# Substitutions in a minibinder against an esterase

The target is an esterase from Pseudomonadota.

Target sequence: MNRRQFCLTAALALSACALPRAKQTARTQRAFIIHGWGATPDDHWFARLSAGLKARGYNVDVPALPDSRHADFQAWQRTLAEHIGMPQPDDLFIAHSLGNISLLHYLSHTRPPEIGGLVLVSGFAGKLPRLPEIEGYSIDRYVGQARLDLPAVRRMTANIACIISANDPIVAPAESMKLANALGARVITVPDAGHFLASDGFTELPQAWQALDGFANKAVLRIRPQPKAT

Starting binder sequence: MTLDERDEEEYEQFLIAMRMALKGFKYKKKMGKYTPEDEREHKELVAAFEAYEAAYLAGDKALTEEKGEALKKPFDKALAKFFHI

Nothing here was measured: the structures and the effects on binding are all computed predictions.

## The binder's tail and the helices beside it

Step 1. Assume H84→S is introduced. Is binding to the target predicted to drop?

Prediction: Yes, it is predicted to drop. In the binder's C-terminal tail, H84 hydrogen-bonds to the backbone of target G38 and rests against G38, A39, H44 and L197. With serine, the binder has no reliable placement, probably because so short a side chain cannot cover the same surface. The starting design remains the running best.

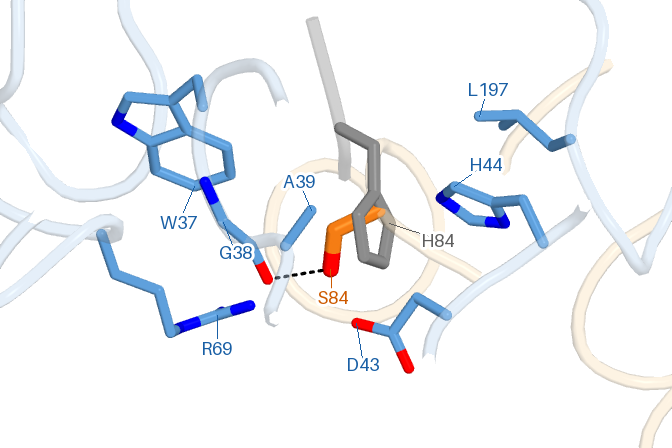
H84→S, with the old side chain in gray, the new one in orange and target residues, including G38, A39, H44 and L197, in blue. These views use one predicted model apiece and draw its polar contacts as dashes; some don't hold up in repeat predictions, and the text doesn't count them.

Step 2. Should I85→Q be avoided?

Prediction: Yes, modelled binding drops. I85, the binder's last residue, makes a backbone-to-backbone hydrogen bond with target W37 and nestles among W37, F124, I139 and I170. The glutamine variant cannot be placed with confidence. A polar amide likely suits this hydrophobic pocket poorly.

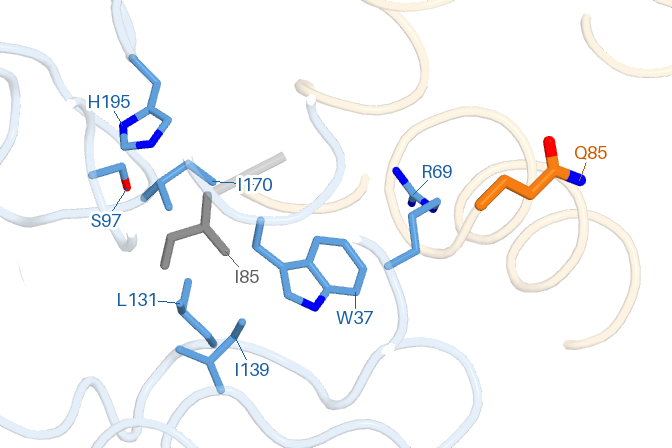
I85→Q, laid onto the earlier design's pose, with target W37, I139 and I170.

Step 3. Would Q13→K be a step backward for this binder?

Prediction: No, predicted binding more or less stands still. On helix 1, Q13 only grazes target P129, R130 and L131, while lysine lies against R130. Any benefit from that contact may be offset by bringing two positive charges together. Q13 stays.

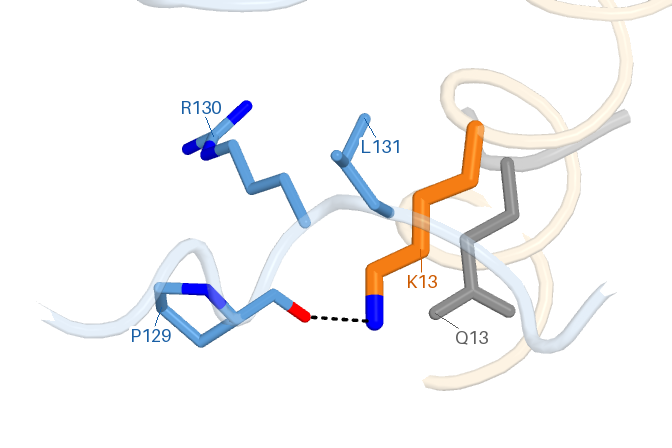
Q13→K beside target P129, R130 and L131.

Step 4. Is the F82→E variant worse at binding the target than the running best?

Prediction: Yes, it is computed to be worse. F82, on helix 3, merely brushes target R69, yet glutamate leaves the binding arrangement uncertain. So faint a contact does not explain the loss.

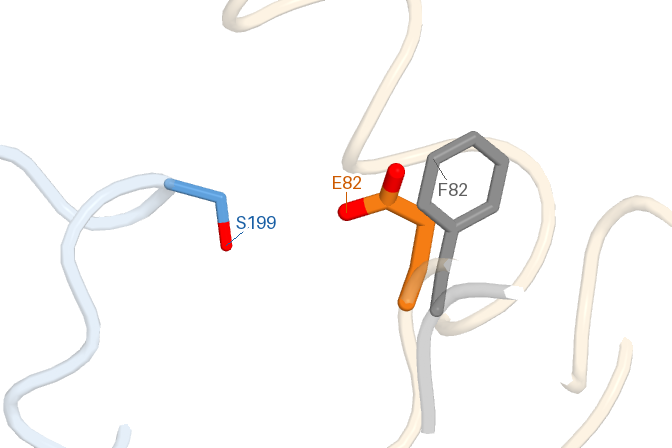
F82→E, shown with target S199.

Step 5. Does binding rise after K23→S?

Prediction: No, it is expected to fall. K23 reaches from helix 1 to form a salt bridge with target D200, and the serine variant yields no dependable model of the complex. Serine has neither lysine's length nor its charge, which suggests that the ion pair helps hold the helix in place.

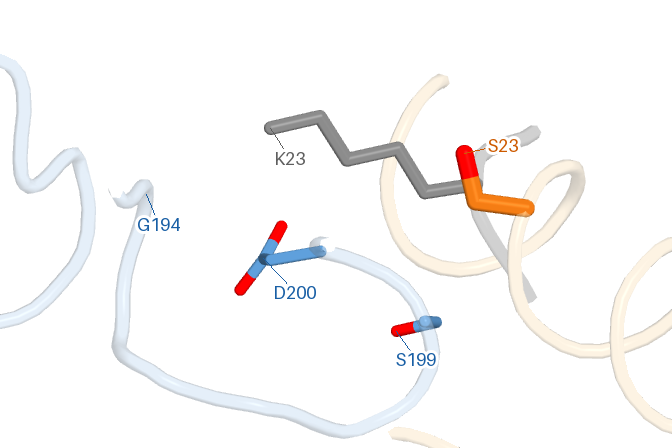
K23→S near target G194, S199 and D200.

Step 6. Does I85→W disrupt the binder's association with the target?

Prediction: Yes, association is predicted to suffer. Isoleucine fits among target W37, F124, I139 and I170, whereas tryptophan gives no convincing fit. Both are hydrophobic, so the likely difficulty is the size and shape of the indole ring.

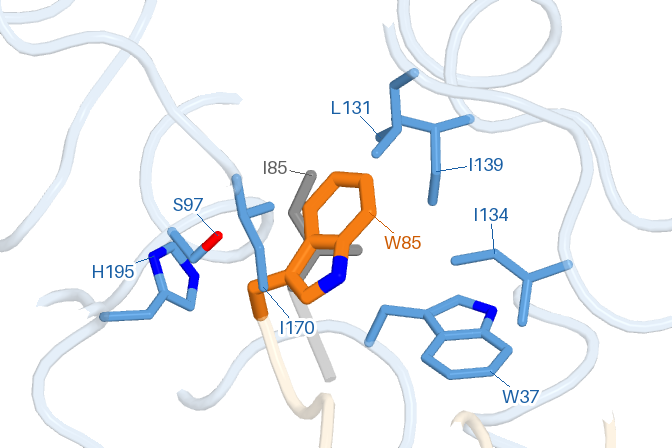
I85→W among target W37, L131, I139 and I170.

Step 7. Assume I85→V is introduced. Is binding predicted to drop?

Prediction: No, it is predicted to rise. Valine keeps the backbone hydrogen bond with target W37 and adds one from its backbone to S97. It trades packing against W37 for L131 while retaining F124, I139 and I170, and binder F83 gains contact with target P132. Being one carbon smaller may let this still hydrophobic residue seat the tail better. This variant becomes the running best.

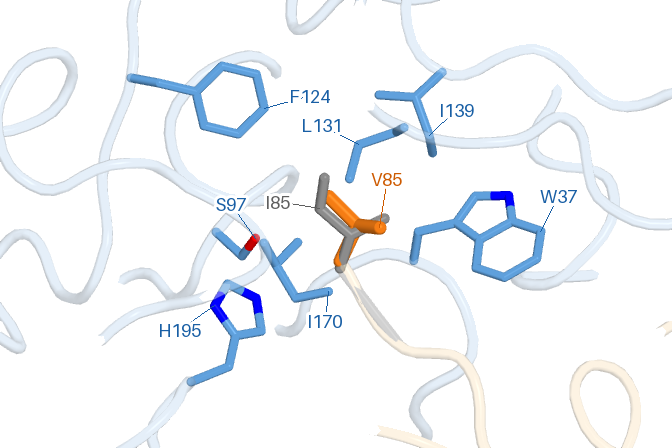
I85→V with target W37, S97, F124, L131, I139 and I170.

Step 8. With V85 in place, should H84→S be avoided?

Prediction: Yes, computed binding drops. Here H84 hydrogen-bonds to target H44 and lies against A39, H44 and L197. Serine bonds to the backbone of target W37 but keeps only the L197 contact, and binder E12 loses a salt bridge with target R130. As in step 1, the small side chain seems unable to replace the ring, so H84 stays.

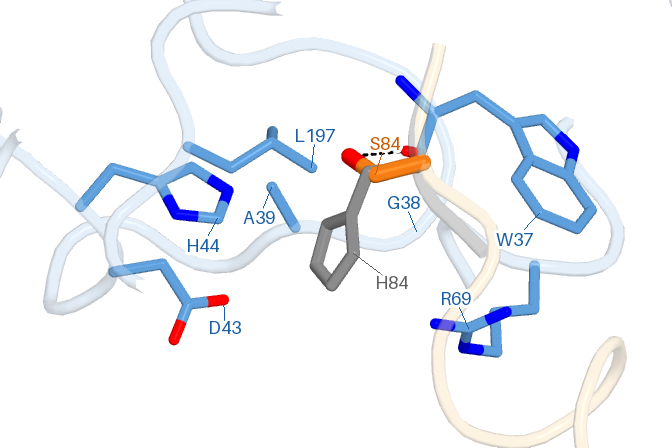
H84→S near target W37, A39, H44 and L197.

## Along helix 1

Step 9. Would Q13→E set this binder back?

Prediction: No, it is expected to hold its ground. In the running best, Q13 hydrogen-bonds to the backbone of target P129 and contacts R130, L131 and P132. Glutamate only skims R130, forming no salt bridge despite its opposite charge. Binder F83 loses target P132, while binder H84 gains a bond to the backbone of target G38, perhaps in compensation. The substitution is not kept.

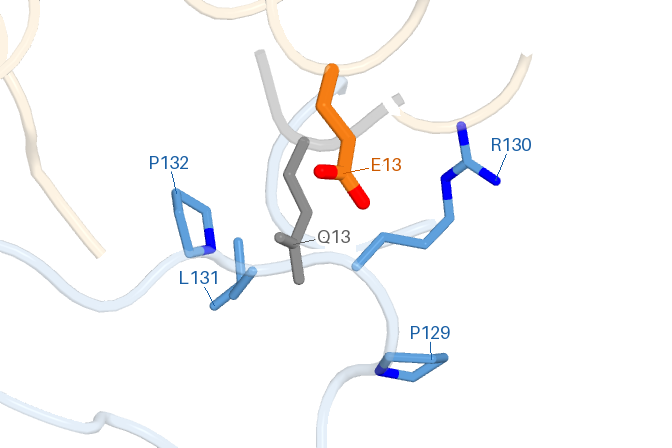
Q13→E beside target P129, R130, L131 and P132.

Step 10. Is the Y27→I variant worse at binding than the running best?

Prediction: Yes, it is predicted to be far worse. Y27 lies against target A198 and S199, in the same helical stretch as D200. With isoleucine, the binder's position on the target becomes unclear. A broad aromatic ring plausibly reaches and covers this surface in a way that a shorter, branched side chain cannot.

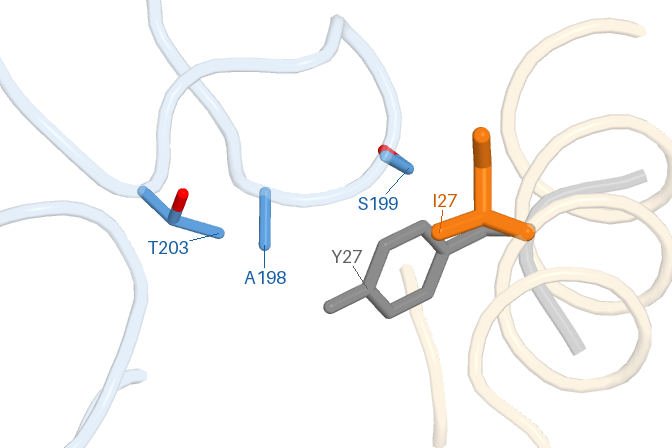
Y27→I facing target A198, S199 and T203.

Step 11. Does binding rise after E9→L?

Prediction: Yes, modelled binding rises. E9 has no lasting contact with the target, whereas leucine settles against target R130. Arginine carries a hydrocarbon stretch below its charged tip, and that may be what suits a nonpolar partner. L9 joins V85 in the running best.

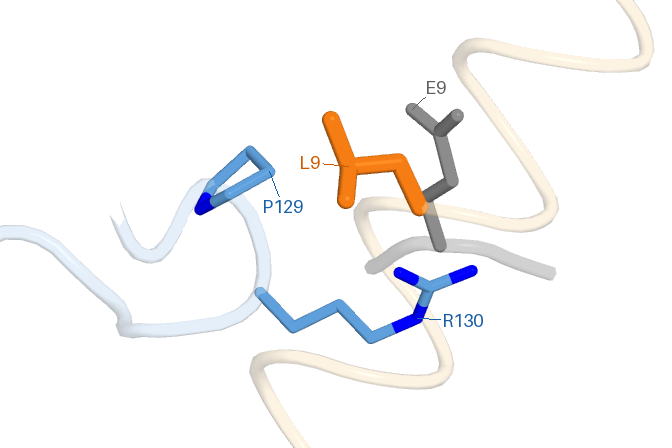
E9→L next to target P129 and R130.

Step 12. Does R19→I disrupt the binder's association with the target?

Prediction: No, association is predicted to improve. Both side chains rest on target P169, so the contacts alone do not explain the gain. A compact hydrophobic group may match proline's nonpolar ring better than a flexible, charged one. I19 is carried forward.

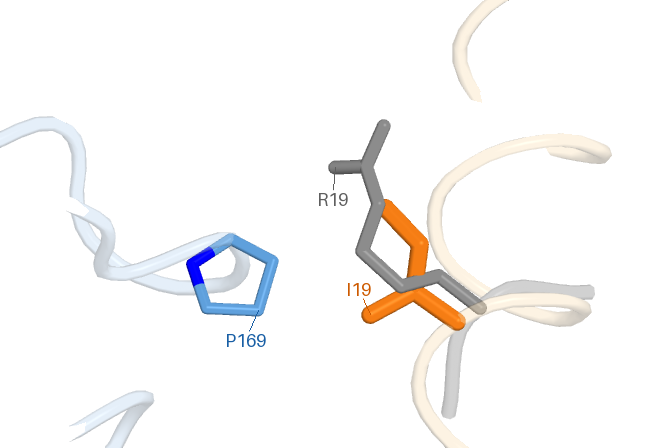
R19→I against target P169.

Step 13. Assume L9→N is introduced. Is binding predicted to drop?

Prediction: Yes, a drop is predicted. Asparagine gives up leucine's contact with target R130 and finds no stable replacement. Two polar residues, glutamate and asparagine, now rank below leucine here, which supports the idea that nonpolar packing is what helps. L9 stays.

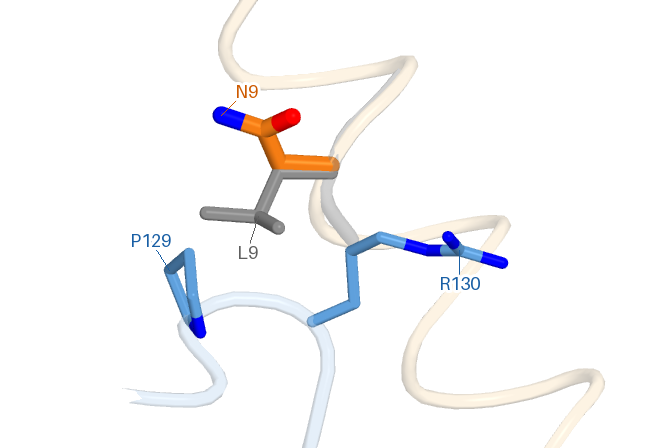
L9→N next to target P129 and R130.

## Across the tail and helices 1 and 3

Step 14. Should F83→M be avoided?

Prediction: No, it boosts predicted binding. In the tail, F83 touches target W37, P132, I134 and I170, and its backbone hydrogen-bonds to R69. Methionine keeps all of these except P132, and binder Q13 loses its bond to the backbone of target P129. No added contact accounts for the gain, though a flexible side chain may fit the hydrophobic patch more comfortably than a rigid ring. M83 enters the running best.

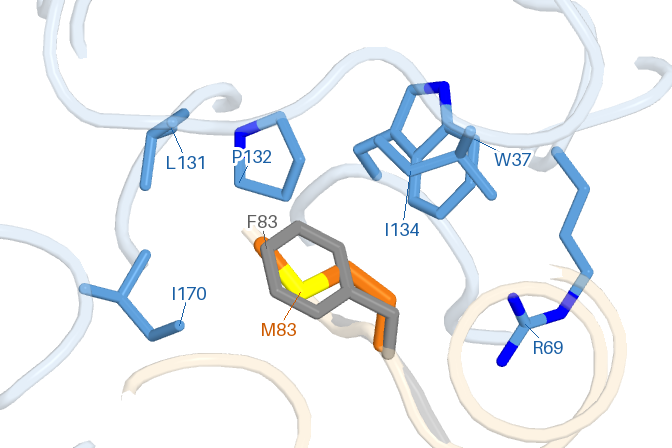
F83→M among target W37, R69, P132, I134 and I170.

Step 15. Would I16→V be a step backward?

Prediction: No, modelled binding is about level. On helix 1, I16 meets target R130 and L131, while valine meets P132 instead. Binder E12 gains packing against target R130, and binder Q13 recovers its bond to the backbone of target P129. Either branched hydrophobic residue appears acceptable, and I16 is retained.

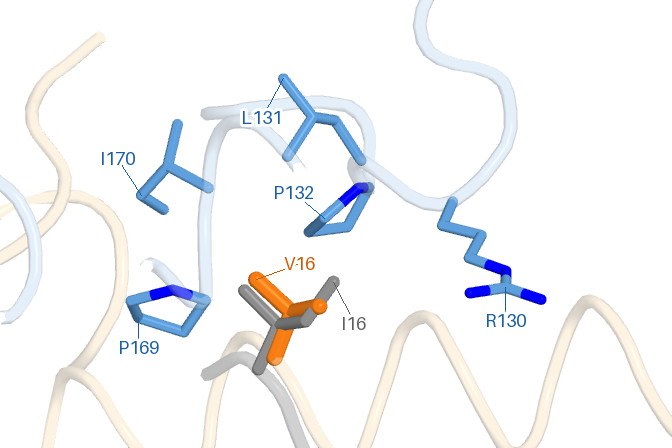
I16→V near target R130, L131 and P132.

Step 16. Is the H84→F variant worse at binding than the running best?

Prediction: Yes, it is computed to be worse. H84 now contacts only target L197, whereas phenylalanine lies against W37, I170 and H195. Binder M83 loses target W37, and binder Q13 loses both its packing and its hydrogen bond with target L131.

There are gains too: binder E12 presses against target R130, and binder Q13 and D76 bond to the backbones of target P129 and E135, respectively. The new ring may nonetheless compete for the surface that its neighbour M83 uses. H84 stays.

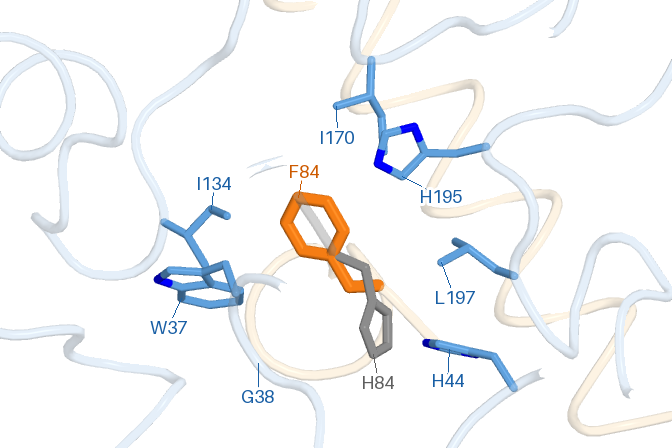
H84→F with target W37, I170, H195 and L197.

Step 17. Does binding rise after L15→Q?

Prediction: No, it is expected to stay flat. Neither residue at this helix 1 position makes sustained contact with the target, which probably explains the tolerance. Binder E12, Q13 and D76 gain the same contacts as in step 16, with no clear benefit. L15 is retained.

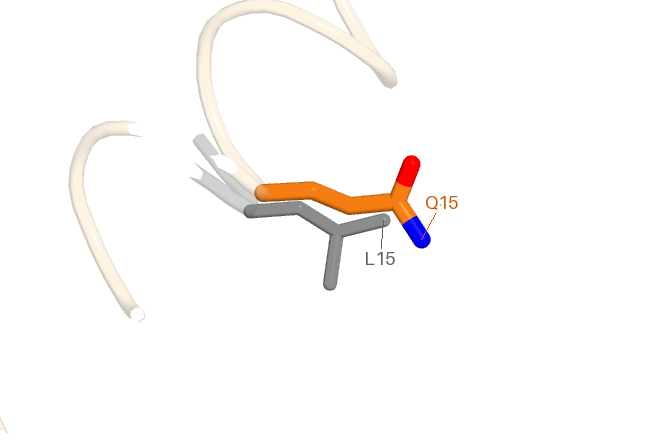
L15→Q, with no target residue close enough to be drawn.

Step 18. Does F82→Y disrupt association with the target?

Prediction: No, predicted association is essentially unaffected. Tyrosine, like phenylalanine, scarcely reaches target R69. The same gains at binder E12, Q13 and D76 appear again, so they are not specific to this substitution. Given the loss with glutamate in step 4, an aromatic ring may support the binder's own shape where helix 3 leads into the tail. F82 stays.

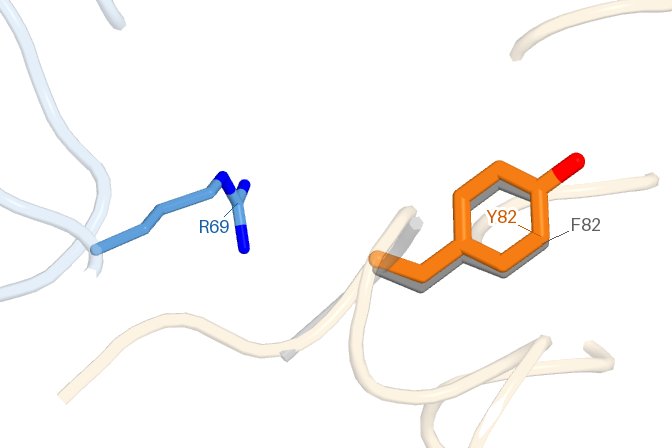
F82→Y near target R69.

## The whole interface

The best design overall is the one from step 14. It carries E9→L/R19→I/F83→M/I85→V, is predicted to bind far better than the start, and has a confidently modelled interface.

Final binder sequence: MTLDERDELEYEQFLIAMIMALKGFKYKKKMGKYTPEDEREHKELVAAFEAYEAAYLAGDKALTEEKGEALKKPFDKALAKFMHV

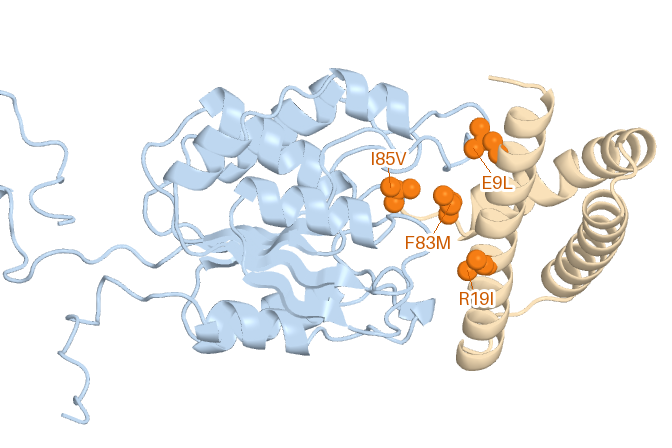
The whole final complex, with the target in pale blue, the binder in pale orange and the side chains that differ from the start as orange spheres.

In the binder's tail, the predictions favor close fit over bulk. Position 85 does best with a small, branched hydrophobic residue: valine sits among target F124, L131, I139 and I170 while its backbone bonds to W37, S97 and L98. Binder position 83 favors flexible methionine against target W37, I134 and I170, and position 84 favors histidine beside target L197.

Along helix 1, they favor nonpolar side chains at binder positions 9 and 19, facing target R130 and P169. They also favor keeping the positive charge of binder K23 opposite target D200, and the ring of binder Y27 over target A198 and S199. Binder positions 13, 15 and 16 tolerate the substitutions tried, and position 82 accepts phenylalanine or tyrosine.

The predictions argue against polar glutamine or bulky tryptophan at binder position 85, serine or phenylalanine at 84, glutamate at 82, glutamate or asparagine at 9, serine at 23 and, most strongly, isoleucine in place of the aromatic ring at 27.